# Mutating a nanobody against a Bacillaceae endonuclease

The surface this nanobody covers is a patch of strands and loops with a stretch of helix alongside, mixing hydrophobic, polar and charged side chains. It belongs to a group I intron-associated PD-(D/E)XK endonuclease from Bacillaceae.

The target sequence: MNEAKKNSHMVGTVSELSVMLEYAKRGYTINLPTTPARYDFIAEKDGRSVKVQVKHGSTFNGERELLGFSKTPYNKRDVDVIAMFDSNDGTIYYIPTDHVEGMTSIRLRIEPYLYSVKSEKALIAEHYKKFIG

The starting binder, a 122-residue VHH: QVQLAESGGGLVQAGGSLRLSCAASGRGVRIAIMGWFRQAPGKERDFVAGIFWDSGSTYYADSVKGRFTITRDNYKNTLYLQMDSLKPEDTAVYYCKGKFEDYDTDLIFDVWGQGTLVTVSS

Backbone model:
Amino acid sequence: MNEAKKNSHMVGTVSELSVMLEYAKRGYTINLPTTPARYDFIAEKDGRSVKVQVKHGSTFNGERELLGFSKTPYNKRDVDVIAMFDSNDGTIYYIPTDHVEGMTSIRLRIEPYLYSVKSEKALIAEHYKKFIG
Amino acid sequence: QVQLAESGGGLVQAGGSLRLSCAASGRGVRIAIMGWFRQAPGKERDFVAGIFWDSGSTYYADSVKGRFTITRDNYKNTLYLQMDSLKPEDTAVYYCKGKFEDYDTDLIFDVWGQGTLVTVSS
């Protein structure tokens, strides 16, 4: 139990650092809050800012989908983008918060075969690969 | 600390039914998702069914869709799997898995049960 909690903490930290790196590589200044905030960082470039909340995309049923959870419903007033990090292959999915407004969970369907997406409420992961700055 | 306790496994004839239960115990956590996995002899552990705890949204492996029904009881923090029209190929150890969020740290972690054996005879 304590080991499971330690592992979850490390994965969360890796996810945050990985997403910040992608913004930094694109020339954004990374601004970290010194007090608790709904977002993990603000990325700023050319007078524009993006409030980013990072989620470790974890699997539950193998590698068919990524899951992200929040105790507090997602709210576009507090966060502009949910960035979900897939630690399996390093992919980052960029989800506009208004696509998940009011939800406490995100399910990104990674469809590795010919079937169409079958699950209601699942987002199609391929639609969220484009960077949002 | 969080513990998962499965029950309800046993021997059943093909075409029969069985209901598995998995009780989640522990303080200071929120259940995010729970589900069932199974491992047949000589095979890897495969996903069977899952349920998002708050919404009740469910999903199933193709091999069990239409035959198995996953449900939960929010009050008892208990997960169920109703298995109908059982086939010999459903023979496996069935594992409960939960993904939990710690209220104090907001970290997310997985817990596995110890498994319950289901044997389907022809």
């Amino acid at each position: 139990m304590n080991e499971a909690k330690k592992n979850s903490h490390m994965v969360g930290t890796v996810s945050e650092l990985s997403v910040m790196l992608e913004y930094a590589k694109r020339g954004y200044t990374i601004n970290l809050p010194t007090t608790p905030a709904r977002y993990d960082f603000i990325a700023e470039k050319d007078g524009r800012s993006v409030k980013v909340q990072v989620k470790h995309g974890s699997t539950f049923n193998g590698e068919r989908e990524l899951l992200g959870f929040s105790k507090t419903p997602y709210n576009k007033r507090d966060v502009d983008v949910i960035a979900m990090f897939d630690s399996n292959d390093g992919t980052i999915y960029y989800i506009p918060t208004d696509h998940v407004e009011g939800m406490t969970s995100i399910r990104l369907r990674i469809e590795p075969y010919l079937y169409s997406v079958k699950s209601e409420k699942a987002l199609i992961a391929e639609h969220y690969k484009k960077f949002i700055g | 600390q969080v513990q998962l306790a499965e029950s309800g496994g046993g021997l059943v004839q093909a075409g029969g039914s069985l209901r598995l239960s998995c009780a989640a115990s522990g303080r200071g956590v929120r259940i995010a998702i729970m589900g069932w996995f199974r491992q047949a002899p000589g095979k890897e552990r495969d996903f069977v069914a899952g349920i998002f705890w708050d919404s009740g949204s469910t999903y199933y492996a193709d091999s069990v869709k239409g035959r198995f029904t996953i449900t939960r009881d929010n009050y008892k923090n208990t997960l169920y799997l109703q298995m109908d029209s059982l086939k010999p190929e459903d023979t496996a150890v069935y594992y409960c898995k939960g993904k939990f969020e710690d209220y104090d740290t907001d970290l997310i972690f997985d817990v596995w049960g110890q498994g319950t054996l289901v044997t389907v005879s022809s």

Every structure here is predicted, and every binding outcome is computed rather than measured. Residues are numbered sequentially along each chain, with no antibody numbering scheme, and CDR1 to CDR3 are the binder's variable loops. Each variant mutates the best binder so far, called the template, and is compared with it.

1. Isoleucine 33 to valine, with valine 111 to proline, gives lower predicted affinity than the starting template. In CDR1, Ile33 rests against target Phe60 and Phe69, while Val111 in CDR3 has no lasting contact. The variant cannot be placed reliably on the target. A shorter side chain may loosen the packing, or proline may distort CDR3, but the pair leaves this unresolved. Neither is kept.

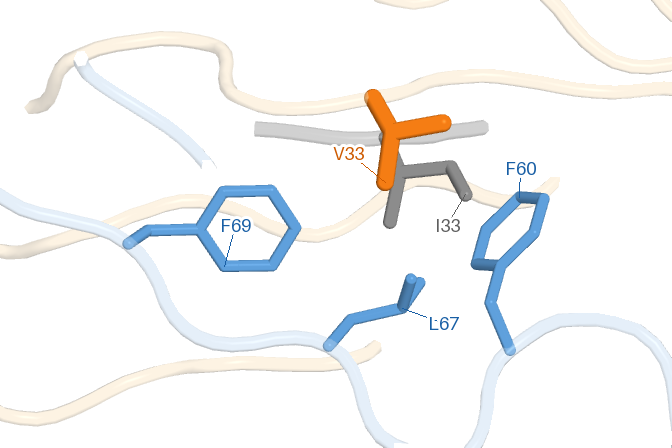
Isoleucine 33 to valine, with the old side chain in gray, the new one in orange, and target Phe60, Leu67 and Phe69 in blue. Each close-up shows one of several predicted models, with close polar atoms joined by dashes; the discussion ignores those that don't recur across predictions.

2. The likely effect of glycine 35 to proline and tyrosine 103 to arginine is much weaker modelled binding. Gly35 in CDR1 grazes target Phe60, and Tyr103 in CDR3 lies against target Lys71, hydrogen-bonding to it through the backbone. No dependable pose emerges for the variant. Proline could strain the backbone and arginine could repel the lysine. The template stands.

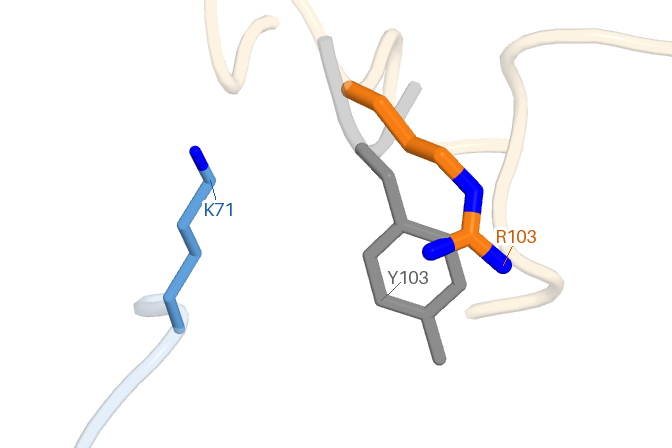
Tyrosine 103 to arginine, beside target Lys71.

3. The short version for aspartate 54 to phenylalanine: binding is expected to worsen. Asp54, in CDR2, only brushes target Thr104, and the variant's position is too uncertain to read new contacts. So light a touch explains little, though a bulky, uncharged ring may be a poor substitute for a small acid in polar surroundings. Aspartate stays.

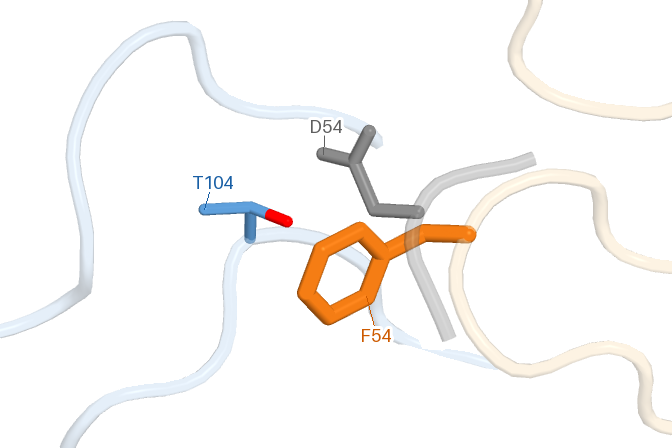
Aspartate 54 to phenylalanine, beside target Thr104.

4. For tyrosine 103 to isoleucine, the computed verdict is neutral. This CDR3 position stops packing against target Lys71 but keeps its backbone hydrogen bond, which needs no particular side chain. Meanwhile, binder Asp106 settles against the same lysine. The aromatic ring appears dispensable, but isoleucine brings no advantage and is not adopted.

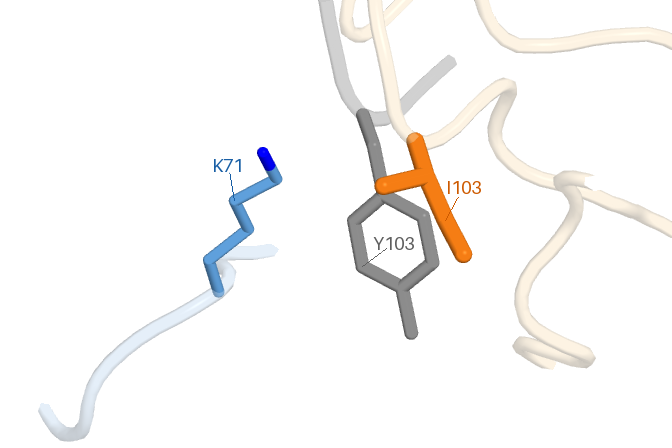
Tyrosine 103 to isoleucine, with target Lys71.

5. With tyrosine 59 to arginine and aspartate 106 to leucine, predicted engagement with the target fades sharply. In the template, Tyr59 of CDR2 leans on target Asn61, and Asp106 of CDR3 forms a salt bridge, a pairing of opposite charges, with target Lys71. The variant has no trustworthy pose. Leucine cannot make that bridge, but the arginine could also be responsible. Both are dropped.

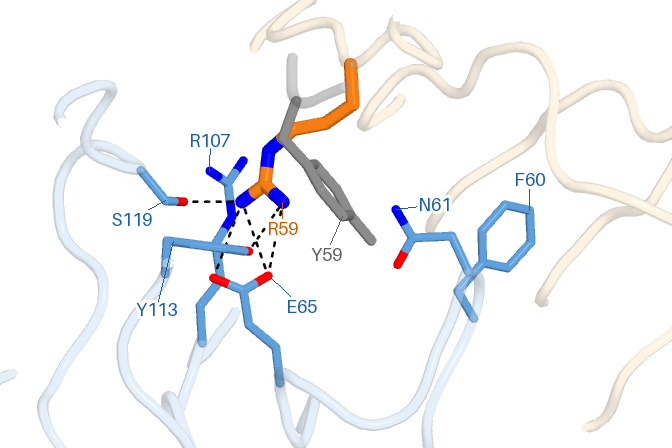
Tyrosine 59 to arginine, among target residues including Phe60, Asn61, Glu65 and Arg107.

6. Tyrosine 103 to aspartate gives higher predicted affinity than the template. Like isoleucine earlier, aspartate keeps the backbone hydrogen bond to target Lys71 and gives up the ring's packing, so the contacts alone do not explain the gain. A plausible difference is charge, since an acid can attract a nearby lysine without forming a direct bridge. Asp103 joins the template.

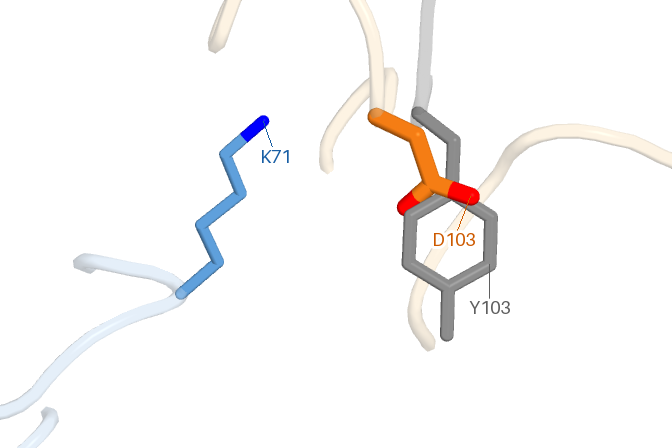
Tyrosine 103 to aspartate, next to target Lys71.

7. The expected effect of lysine 97 to tyrosine and aspartate 110 to histidine is that binding gets much weaker. Both sit in CDR3, where Lys97 lies against target Phe60 and hydrogen-bonds to its backbone, and Asp110 skims target Thr59. The variant finds no convincing placement. A rigid ring may be unable to reproduce the lysine's contacts, although histidine may share the blame. Neither carries forward.

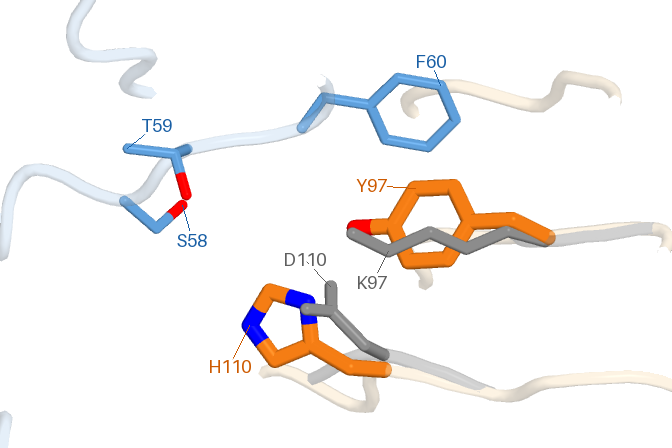
Lysine 97 to tyrosine and aspartate 110 to histidine, laid onto the template's pose near target Ser58, Thr59 and Phe60.

8. In short, isoleucine 33 to glycine is predicted to bind far worse. It removes the CDR1 side chain that meets target Phe60 and Phe69, and leaves the binder without a reliable pose. Because this mutation comes alone, it suggests that hydrophobic bulk against those rings matters, which also fits the earlier setback involving valine. Ile33 stays.

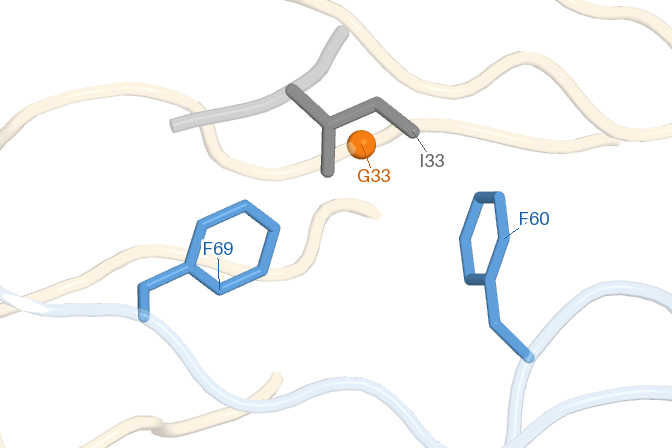
Isoleucine 33 to glycine, with target Phe60 and Phe69.

9. Phenylalanine 109 to alanine earns a neutral computed verdict. Phe109 in CDR3 rests on target Lys5, whereas alanine holds no steady contact. Elsewhere, binder Asp106 switches its salt bridge from target Lys71 to target Lys55, and binder Lys99 and Glu101 lose their packing against target Phe69 and Lys71, respectively. The loop seems able to rearrange at little cost. The template is unchanged.

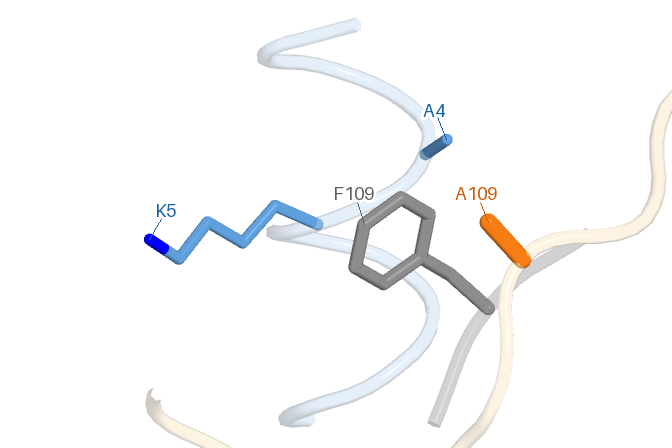
Phenylalanine 109 to alanine, near target Ala4 and Lys5.

10. With threonine 58 to serine and tyrosine 59 to leucine, both in CDR2, modelled engagement remains steady. In the current template, Tyr59 hydrogen-bonds to target Glu65 and touches target Val117; leucine keeps only the hydrophobic contact. Thr58 grazes target Lys118, and serine extends that faint touch to Ser116 and Val117. Binder Lys99 also slips off target Phe69. The tyrosine's hydrogen bond looks nonessential here, but neither mutation is kept.

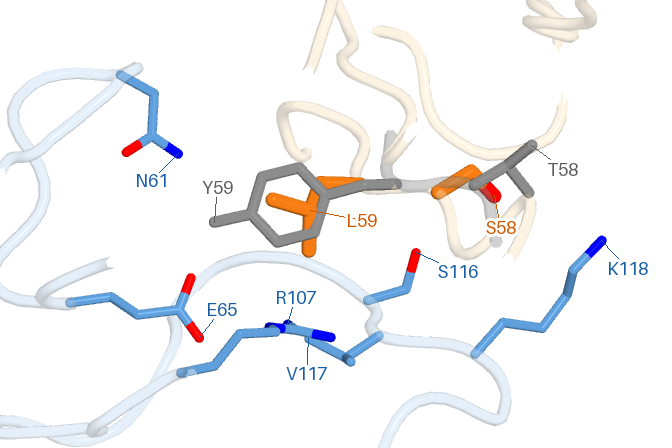
Tyrosine 59 to leucine and threonine 58 to serine, among target residues including Glu65, Ser116, Val117 and Lys118.

11. Alanine 32 to leucine, with serine 57 to aspartate, raises predicted affinity over the template. In CDR1, leucine meets target Phe69 as alanine does, perhaps covering more of the ring. In CDR2, Ser57 brushes target Lys118 and Ser119, while aspartate has no stable partner. The hydrogen bonds from binder Asp54 to target Thr104 and from the binder's Asp103 backbone to target Lys71 disappear. The contacts offer no clear explanation and neither mutation can be credited alone. Both enter the template.

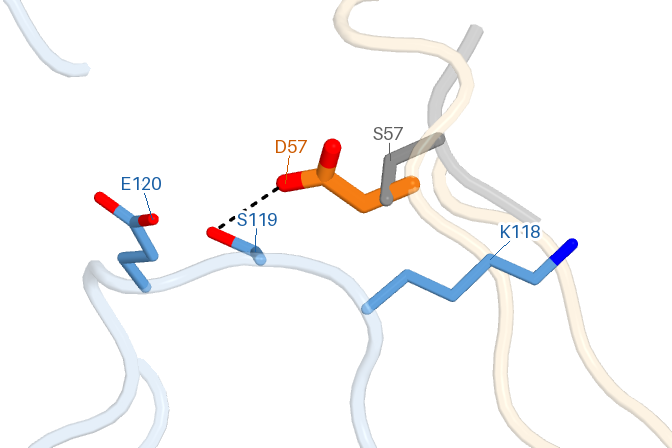
Serine 57 to aspartate, near target Lys118, Ser119 and Glu120.

12. The predicted effect of serine 55 to aspartate is that binding gets stronger. Ser55 in CDR2 has no regular partner, but aspartate forms salt bridges with target Arg107 and Lys121 and nestles against that lysine. Binder Asp54 and Asp57 now also bridge to Arg107, and Asp54 regains its hydrogen bond to target Thr104. This meeting of an acidic loop and a basic patch apparently outweighs the packing lost by binder Phe52 on target Ser105 and binder Tyr59 on Arg107. Asp55 is carried forward.

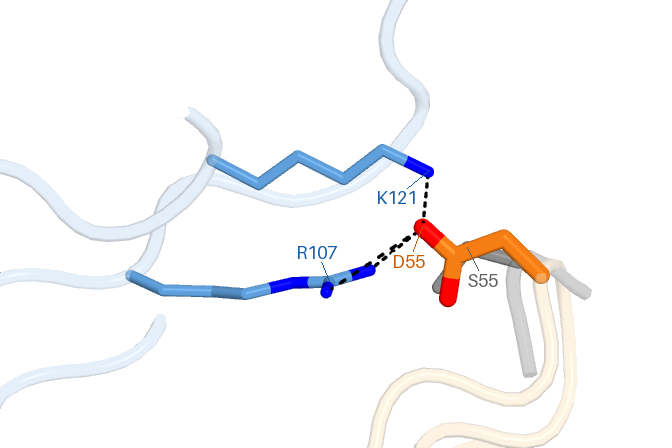
Serine 55 to aspartate, with target Arg107 and Lys121.

13. The short version for threonine 58 to serine, this time alone: no change in binding is expected. Either side chain only just reaches target Lys118. Binder Tyr60 gains a backbone-to-backbone hydrogen bond with target Ser116, while binder Thr105 comes away from target Lys5. Threonine's extra methyl group seems to matter little at this edge of CDR2, and the template stays as it is.

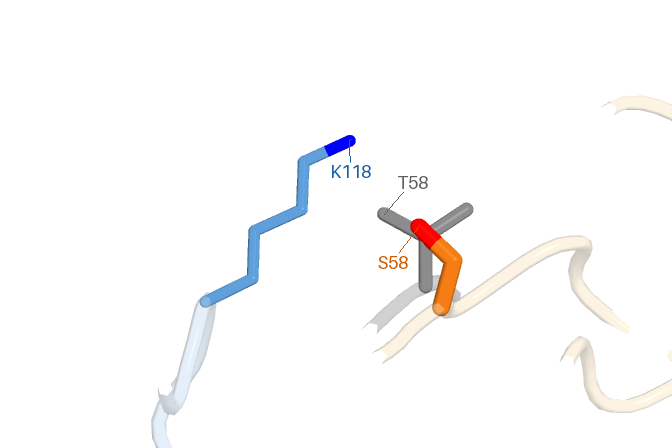
Threonine 58 to serine, beside target Lys118.

14. For glycine 35 to leucine, the computed verdict is a large loss. Leucine presses against target Phe60, which glycine hardly reaches, but the binder's framework residues Phe37 and Phe47 lose their hold on that ring. Binder Asp55 also stops packing against target Lys121. Glycine probably leaves the room Phe60 needs, a reading consistent with the earlier proline variant. A new contact can displace more valuable ones, and Gly35 stays.

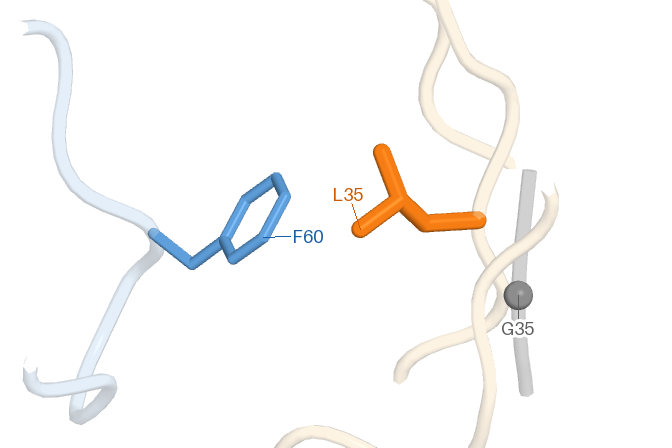
Glycine 35 to leucine, beside target Phe60.

15. With aspartate 102 to asparagine and aspartate 106 to serine, engagement is predicted to hold steady. Both remove negative charge from CDR3. Position 102 skims target Lys71 before and after, while position 106 trades its salt bridge with that lysine for a hydrogen bond. Binder Thr105 loses its contact with target Lys5. A neutral polar partner may be enough at 106, but the pair is not adopted.

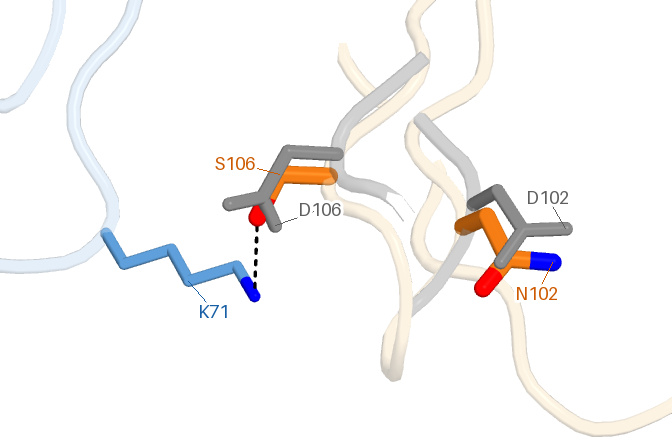
Aspartate 106 to serine and aspartate 102 to asparagine, with target Lys71.

16. Glutamate 101 to aspartate gives predicted affinity similar to the template's. Glu101 in CDR3 lies along target Lys71, and aspartate, one carbon shorter, makes only glancing contact. The charge is preserved, so the result suggests that close packing here contributes little. The template keeps its glutamate.

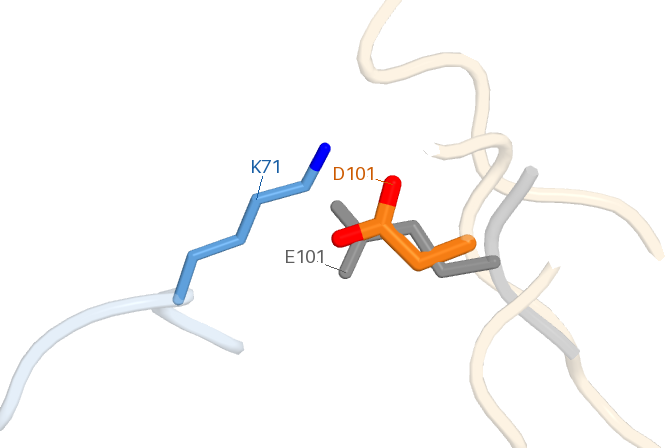
Glutamate 101 to aspartate, near target Lys71.

17. The expected effect of lysine 97 to leucine is that binding gets weaker. Leucine still rests against target Phe60, but its side chain cannot donate the hydrogen bond that lysine makes to that residue's backbone. This CDR3 position seems to need a well-placed polar tip as well as a greasy stem, which would also fit the earlier tyrosine variant. Lys97 stays.

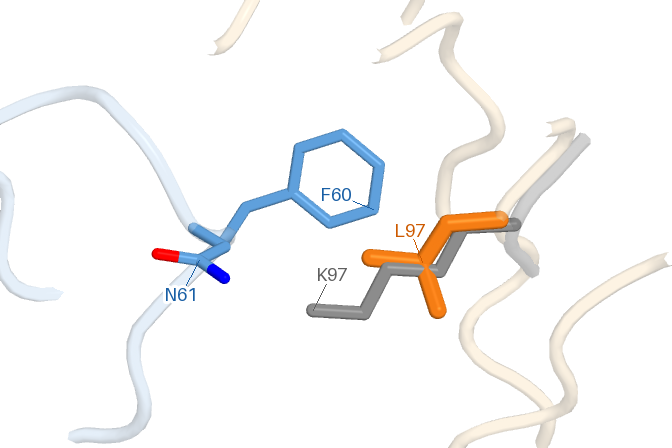
Lysine 97 to leucine, with target Phe60 and Asn61.

The best design overall is variant 12, which carries alanine 32 to leucine, serine 55 to aspartate, serine 57 to aspartate and tyrosine 103 to aspartate. It is predicted to bind far better than the starting nanobody, although confidence in its modelled interface is only moderate.

Its sequence: QVQLAESGGGLVQAGGSLRLSCAASGRGVRILIMGWFRQAPGKERDFVAGIFWDDGDTYYADSVKGRFTITRDNYKNTLYLQMDSLKPEDTAVYYCKGKFEDDDTDLIFDVWGQGTLVTVSS

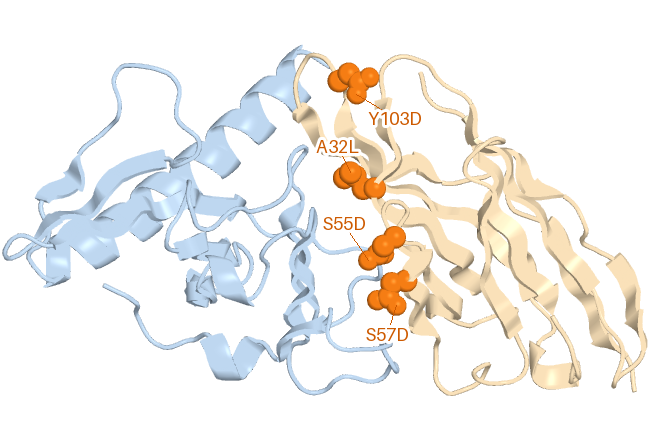
The whole final complex, with the target in pale blue, the binder in pale orange, and side chains that differ from the start as orange spheres.

What does this target want from a binder? The predictions favor a hydrophobic cradle for target Phe60, built from binder Ile33, Phe37 and Phe47, with Gly35 leaving space and Lys97 bonding to the target backbone. Nearby, binder Leu32, Lys99 and Ile108 cover target Phe69, though the leucine's own contribution is never isolated.

Around that core, they favor acids facing the target's basic residues. Binder Asp54, Asp55 and Asp57 gather at target Arg107, with Asp55 also reaching target Lys121. Near target Lys71, aspartate at binder position 103 does better than tyrosine or isoleucine. Not every acid is needed, since binder positions 102 and 106 accept neutral polar residues together. Positions 58, 101 and 109 also tolerate the smaller side chains tried.

The predictions argue against stripping the side chain from binder position 33, filling the space at 35, placing an aromatic ring at 54, or giving up the lysine's hydrogen bond at 97.